# Antibody recognition of a cupin domain-containing protein

The target was a cupin domain-containing protein from Myxococcales, possibly a single domain of it: MMTGLSFTIATELAAISDPRQARMLGDYAAHGGAMLGVIRIGVEGTNGFWERHDGGDELLVVVSGRMTMTLRPESGPDLPHDLGPGDALLIPRGVAHTARLHTPEVRLLFVTPREGNAAWTDHPEGKRRH

The starting binder was an antibody Fv: VH: QVQLQESGPGLVKPSQTLSLTCSFSGFSLNTFGMGVGWIRQPSGKGLEWLAYINYIGQYSYNPSLKSRLTISKDTSKNQVSLKITSVTAADTAVYFCARYRLLRIDYWGQGTLVTVSS VL: DIQMTQSTSSLSASVGDRVTITCRASQRIYNNLAWYQQKPGKAVKLLIYYASKLQSGVPSRFSGSGSGTDYTLTISSLQQEDFATYFCQQAYNNIFTFGQGTKLEIK

Structure prediction before any mutation:
Amino acid sequence: MMTGLSFTIATELAAISDPRQARMLGDYAAHGGAMLGVIRIGVEGTNGFWERHDGGDELLVVVSGRMTMTLRPESGPDLPHDLGPGDALLIPRGVAHTARLHTPEVRLLFVTPREGNAAWTDHPEGKRRH
Amino acid sequence: QVQLQESGPGLVKPSQTLSLTCSFSGFSLNTFGMGVGWIRQPSGKGLEWLAYINYIGQYSYNPSLKSRLTISKDTSKNQVSLKITSVTAADTAVYFCARYRLLRIDYWGQGTLVTVSS
Amino acid sequence: DIQMTQSTSSLSASVGDRVTITCRASQRIYNNLAWYQQKPGKAVKLLIYYASKLQSGVPSRFSGSGSGTDYTLTISSLQQEDFATYFCQQAYNNIFTFGQGTKLEIK
């Protein structure tokens, strides 16, 4: 799943017509422990900071704010995912990604692999504006 | 002012566990993009990266030493610790802690010498 | 594992010389390369990050270049204080591998 999976939680729940029915959205894979947390991220240091999680998938849920998470597969075009409150994104293992904030702050719940993580920057000090 | 200070035992006997503590000031390890890690240098030799831990607790180890290394943080004390098990004379080195900001090592401690000897 | 090779272990030069130090990665590292300066009795100092970006406070005579697997640190006009050991370091994959170092000595 190199393109990522984003969805609005309320929309996916509304698609369930039978109250005893599950709606499967995808598989979550991890090769070790993962961390569960919440974070407040701002524009400083975020723009142009790239991550890749080789130890498993990453789940993000936007609690407040708005951002675009751009996924960069090994081949093919960059794949933007626009996320606002109540939206979630499953980032596949091994897919590079970067956030561009549209509000001064975004508040997230995350499930992120503990090991196997790579990160880099494509500019000094996150100076690109969004 | 960013400052990092290593502390360790100075002398450790073979087969024991080496414990090192990095105490730092002038930044918060909880800030996005921050990390603290450990590098060592045996006398007359090059720099060898050991371990890294970041602002949310993700960590990585030098693959050749991974089974012997444990890194941890105590953000309430502004400290990062490294343990190296089953030490030998090959672990004799100056040990540096260093700050990583967006994956570059922009501040280094002065280092602390650890000698492994009977 | 990504290995970093600095094929020259020591280099002699005079004040005013243009000096180049090279570094090769065993695989592509996408410009995730830094250069450090080490002198006895002093803290290690970051010079260059992301292959070519000059760290704040570092003199403009230092520059970095390269891409793919091949990277170079250049000192355009060597000063007395530049005699030191220089290390390259890759930071791709959250693993931080140093080259062996190149000692720059007074001729």

Numbering is sequential along each chain. Antibody residues are labelled heavy or light, and unlabelled residues belong to the target. All structures and binding effects here were computed, not measured.

## The site

The starting antibody covered several strands and adjoining loops. Heavy F32 lay against I41, G45 and F49, heavy Y55 against I39, and heavy I56 against M35 and F110. Heavy L102 and L103 also met F49, while the light chain gathered around W120 and its neighbours. Each step mutated the parent, meaning the best design up to that point.

## Step 1: heavy Q58Y/L102I

Heavy Q58Y/L102I made the antibody far less likely to bind, by the model. In the parent, heavy Q58 touched M35 and N117 and hydrogen-bonded to the P113 backbone, while heavy L102 rested on G45 and F49. The variant could not be placed reliably and was dropped. A bulky ring may have been unable to reproduce the glutamine's hydrogen bond, though neither mutation was tested alone.

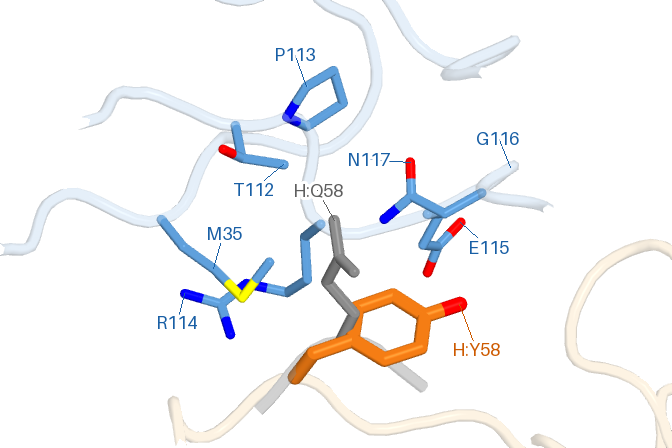
Heavy Q58Y near M35, P113 and N117, with the old side chain gray, the new one orange and target residues blue. Here and below, any dashes link polar atoms that lie close in one sampled model; a bond that most other predictions lack is treated as absent in the text.

## Step 2: heavy Y55W/L102W/R104K

The predicted effect of heavy Y55W/L102W/R104K was strongly negative, and the parent stayed. Tryptophans replaced the side chains that met I39, G45 and F49, whereas heavy R104 had no steady partner. No dependable complex emerged, so crowding by the larger rings is only a possible explanation.

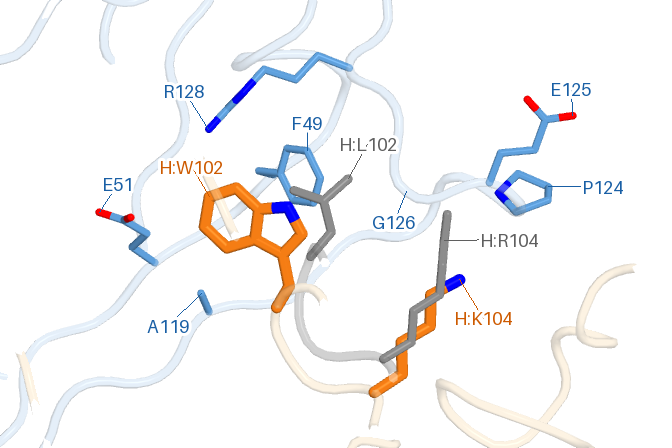
Heavy L102W/R104K with F49, E51, G126 and R128.

## Step 3: heavy Q58H/L103V

With heavy Q58H/L103V, the modelled interaction became much weaker. Heavy L103 had spanned F49, A119 and W120, a reach that valine may lack, and the amide bonded to P113 was again removed. The variant had no well-defined position on the target and was discarded.

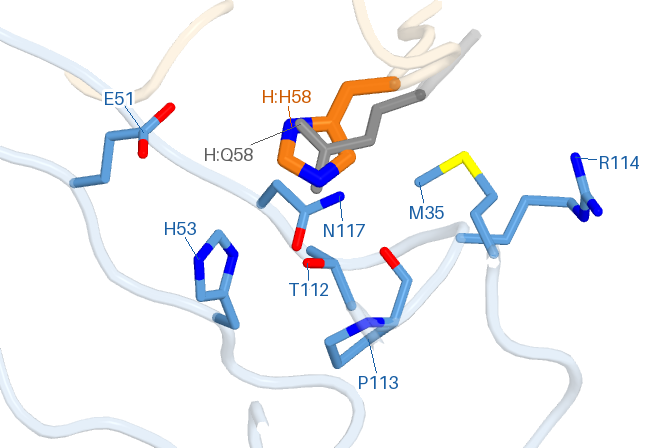
Heavy Q58H beside M35, P113 and N117.

## Step 4: heavy F32Y and light I95Q

Heavy F32Y with light I95Q had a positive predicted effect, giving a new parent. The tyrosine kept the contacts with I41 and G45, exchanged F49 for I39, and added hydrogen bonds to T46 and the G45 backbone. A ring bearing a hydroxyl suits such a border between hydrophobic strands and a polar loop. Light position 95 made no steady contact before or after, so the tyrosine was the likelier contributor, although it was not isolated.

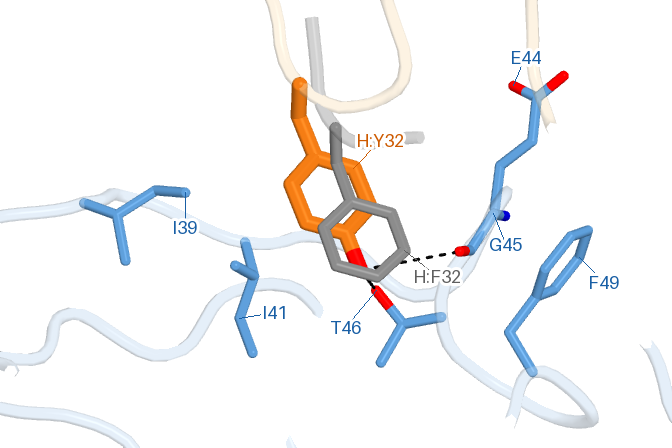
Heavy F32Y among I39, I41, G45, T46 and F49.

## Step 5: heavy G33R/R101D/L102Q

The modelled interaction grew stronger with heavy G33R/R101D/L102Q, and all three were carried forward. Where glycine had made no lasting contact, heavy R33 lay against G45 and F49, hydrogen-bonded to the G45 backbone and formed a salt bridge with E51. Heavy Y32 lost its own bond to G45.

The charge reversal at heavy position 101 traded a salt bridge with E44 for one with R128. Heavy Q102 stayed on G45 but left F49, reaching G126 and bonding to its backbone. The arginine may have taken over the leucine's cover of F49 while adding charge complementarity, but the gain belonged to the set.

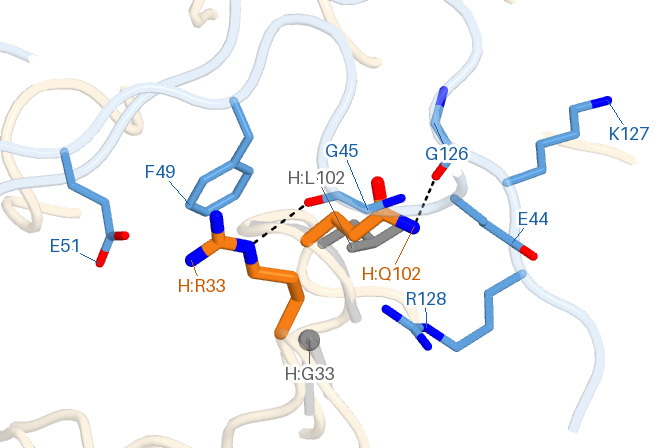
Heavy G33R/L102Q with G45, F49, E51 and G126.

## Step 6: heavy Y59N/D101I/R104Y

Heavy Y59N/D101I/R104Y was more likely to bind, by the model, and became the parent. Heavy N59 retained a backbone-to-backbone hydrogen bond with R114 and contact with E115, but lost the tyrosine's packing against R114 and hydrogen bond to E115. Heavy I101 gave up the salt bridge with R128 and bonded to it through its own backbone instead.

Heavy Y104 settled against R128, which the earlier arginine had only grazed. Replacing a like charge with an aromatic ring there may have outweighed the lost polar contacts.

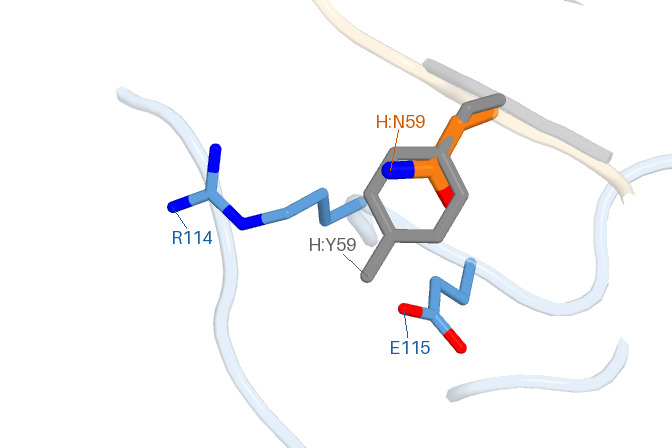
Heavy Y59N next to R114 and E115.

## Step 7: heavy R33G/I56L/N59Y

Heavy R33G/I56L/N59Y greatly weakened the modelled interaction and was not kept. It removed the arginine's contacts with G45, F49 and E51, reshaped the side chain facing M35 and F110, and restored tyrosine beside E115. Losing the arginine was a plausible cause, but there was no trustworthy structure to confirm it.

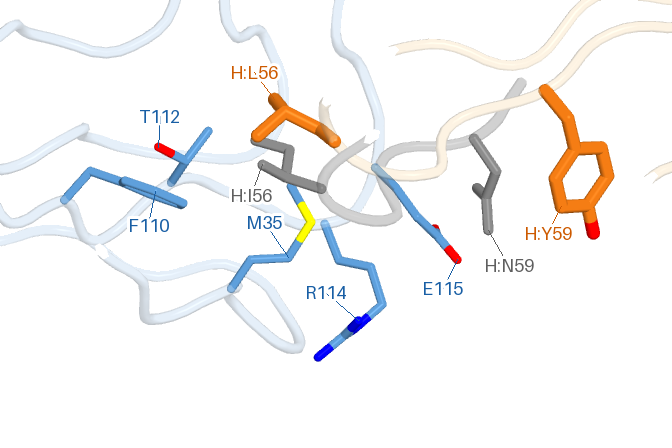
Heavy I56L/N59Y with M35, F110, R114 and E115.

## Step 8: heavy I56V/L103I and light N32D

For heavy I56V/L103I with light N32D, the predicted effect was sharply negative, leaving the parent in place. The heavy mutations were conservative, but altered side chains fitted against F110 and F49. Light N32 had touched W120 and bonded to the T121 backbone, and aspartate cannot donate a hydrogen bond as an amide can. The binding geometry was unresolved, and any of these changes could have mattered.

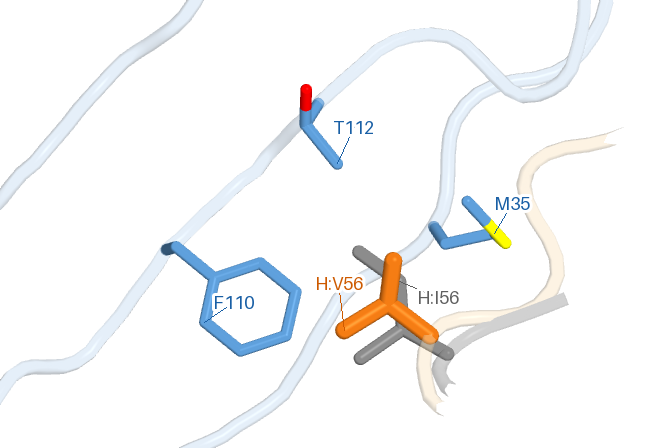
Heavy I56V, laid onto the parent's pose, near M35, F110 and T112.

## Step 9: heavy R33D/Y104F and light Y92N

By the model, heavy R33D/Y104F with light Y92N was much less likely to bind. It found no convincing placement and was set aside. Aspartate may have been repelled by E51, the arginine's former partner. The mutations also removed a ring from beside W120 and the hydroxyl from the ring against R128.

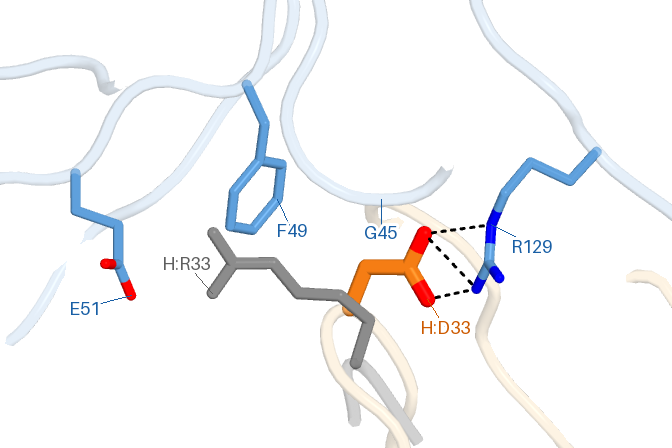
Heavy R33D with G45, F49, E51 and R129.

## Step 10: heavy Y32L/L103F and light Y50Q

Heavy Y32L/L103F with light Y50Q left the modelled interaction far weaker, so the parent remained. Heavy L32 only brushed I39, I41 and E44, with no bond to T46. Heavy F103 met W120 and T121 but left F49 and A119. Light Q50 scarcely reached T121, whereas the tyrosine had covered T121, D122 and P124 and bonded to the D122 backbone. The antibody also shifted, and heavy R33 lost its salt bridge with E51, so the disruption extended beyond the mutated positions.

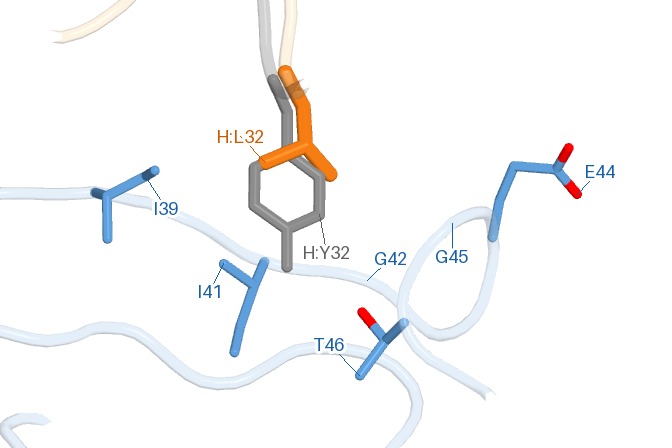
Heavy Y32L near I39, I41, E44 and T46.

## Step 11: heavy Y55H and light Y92F

The predicted effect of heavy Y55H with light Y92F was roughly neutral, and neither was adopted. Light F92 lay against W120 as tyrosine had, suggesting that the hydroxyl was dispensable. Heavy H55 made only glancing contact with I39, and heavy Q58 lost its bond to P113 and its contact with R114. The contacts did not explain why these losses cost so little.

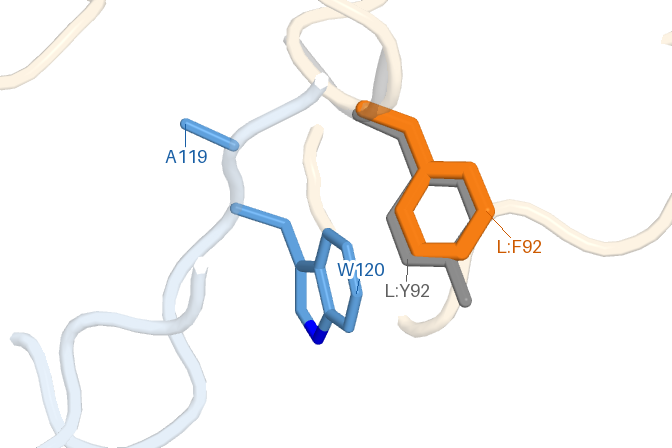
Light Y92F beside A119 and W120.

## Step 12: heavy R33K/I101T and light N93G

Heavy R33K/I101T with light N93G was less likely to bind, by the model, and was dropped. Lysine preserved the contact with F49 and the salt bridge with E51 but no longer engaged G45, suggesting that arginine's broad guanidinium group offered more than charge. Heavy T101 lost the bond to R128. A new backbone hydrogen bond between light G93 and A119, and contact between heavy Q102 and K127, evidently did not compensate.

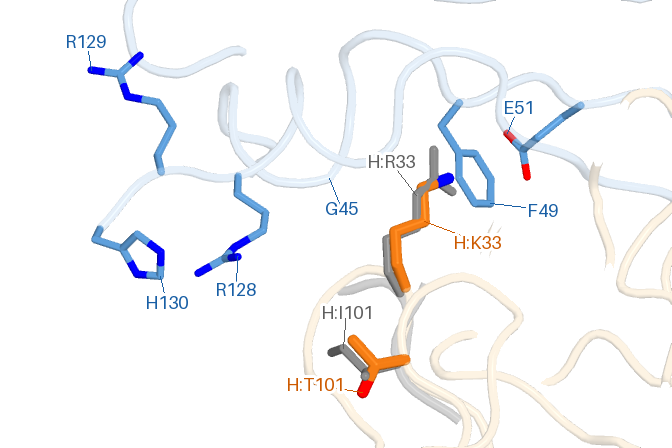
Heavy R33K/I101T with G45, F49, E51 and R128.

## Step 13: heavy D106W and light N32Y/N93L

A large negative predicted effect followed from heavy D106W with light N32Y/N93L, and the parent was retained. Heavy D106 had merely skimmed H130, as light N93 had N117 to A119, but light N32 had fitted against W120 and T121. Larger side chains may have crowded these edges, although the complex was too uncertain to tell.

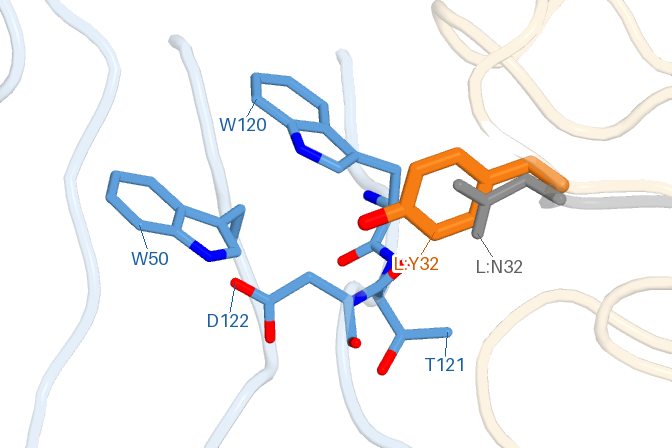
Light N32Y, laid onto the parent's pose, near W120, T121 and D122.

## Step 14: heavy R99Y/L103W and light Y49L

Combining heavy R99Y/L103W with light Y49L made the modelled interaction much weaker, and none was kept. Heavy Y99 lacked the arginine's bond to the H130 backbone, and light L49 lacked the tyrosine's contact with R128, probably loosening the hold on the target's terminal loop. Heavy W103 retained F49 and A119 but lost W120. The antibody moved, and heavy R33 came away from F49.

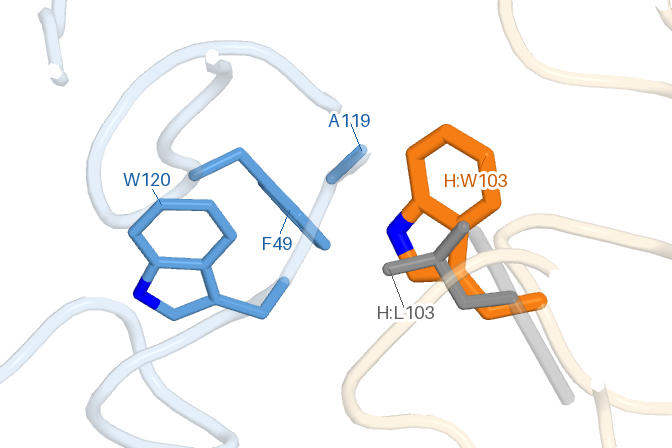
Heavy L103W with F49, A119 and W120.

## Step 15: heavy R33G/G57S/Y104R

Heavy R33G/G57S/Y104R made binding far less likely, by the model, and the parent stood. The reversions removed the arginine paired with E51 and the ring against R128, while serine added bulk where heavy G57 had lightly touched M35 and R114. No reliable arrangement was found. The starting antibody had managed with heavy G33 and R104, so their cost may have depended on the mutations around them.

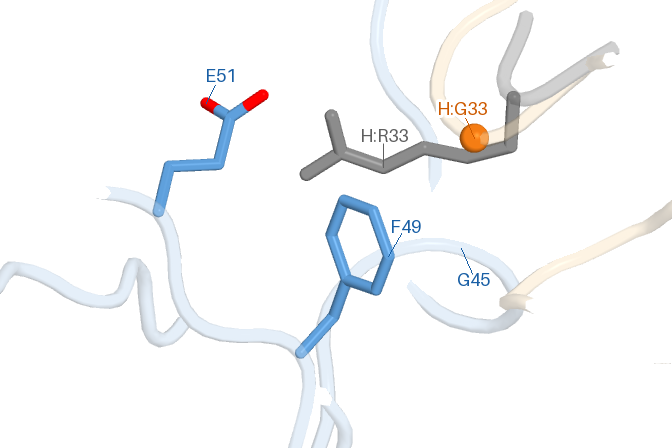
Heavy R33G near G45, F49 and E51.

## The resulting design

The best design came from step 6: VH: QVQLQESGPGLVKPSQTLSLTCSFSGFSLNTYRMGVGWIRQPSGKGLEWLAYINYIGQNSYNPSLKSRLTISKDTSKNQVSLKITSVTAADTAVYFCARYIQLYIDYWGQGTLVTVSS VL: DIQMTQSTSSLSASVGDRVTITCRASQRIYNNLAWYQQKPGKAVKLLIYYASKLQSGVPSRFSGSGSGTDYTLTISSLQQEDFATYFCQQAYNNQFTFGQGTKLEIK

It carried heavy F32Y/G33R/Y59N/R101I/L102Q/R104Y and light I95Q. By the model, it was far more likely to bind than the starting antibody. Its confidently predicted interface also drew on the framework, including a salt bridge between heavy K66 and E115.

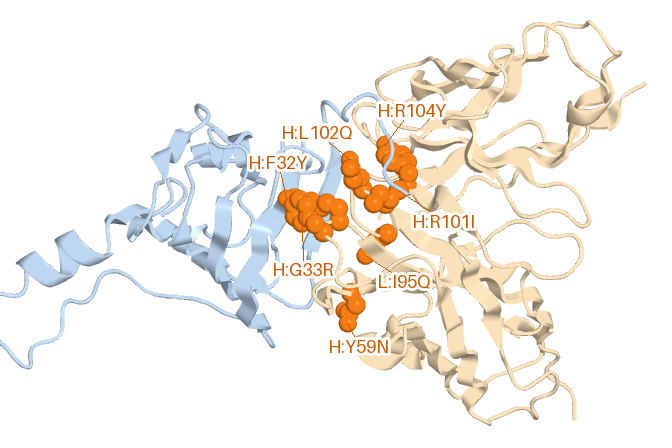
The whole final complex, with the target pale blue, the binder pale orange and side chains differing from the start as orange spheres.

## What the target wants from a binder

The predictions favored a closely fitted hydrophobic centre: leucine at heavy 103 across F49, A119 and W120, and isoleucine at heavy 56 against M35 and F110. Beside it, they favored side chains that both pack and hydrogen-bond, notably heavy Y32 at I41 and T46, heavy R33 at G45, F49 and E51, and heavy Q58 at M35 and P113.

Around W120 to P124, the preferred partners were light N32, light Y50 and an aromatic ring at light 92. The terminal loop was held by heavy Y104 and light Y49 against R128, and by heavy R99 at H130.

The predictions argued against replacing heavy R33, even with lysine, against reshaping heavy L103 or light N32, and against removing the rings at heavy 32 and light 49, 50 and 92. Because every variant combined mutations, these cautions are firmest where the pattern recurred most, at heavy 33 and 103.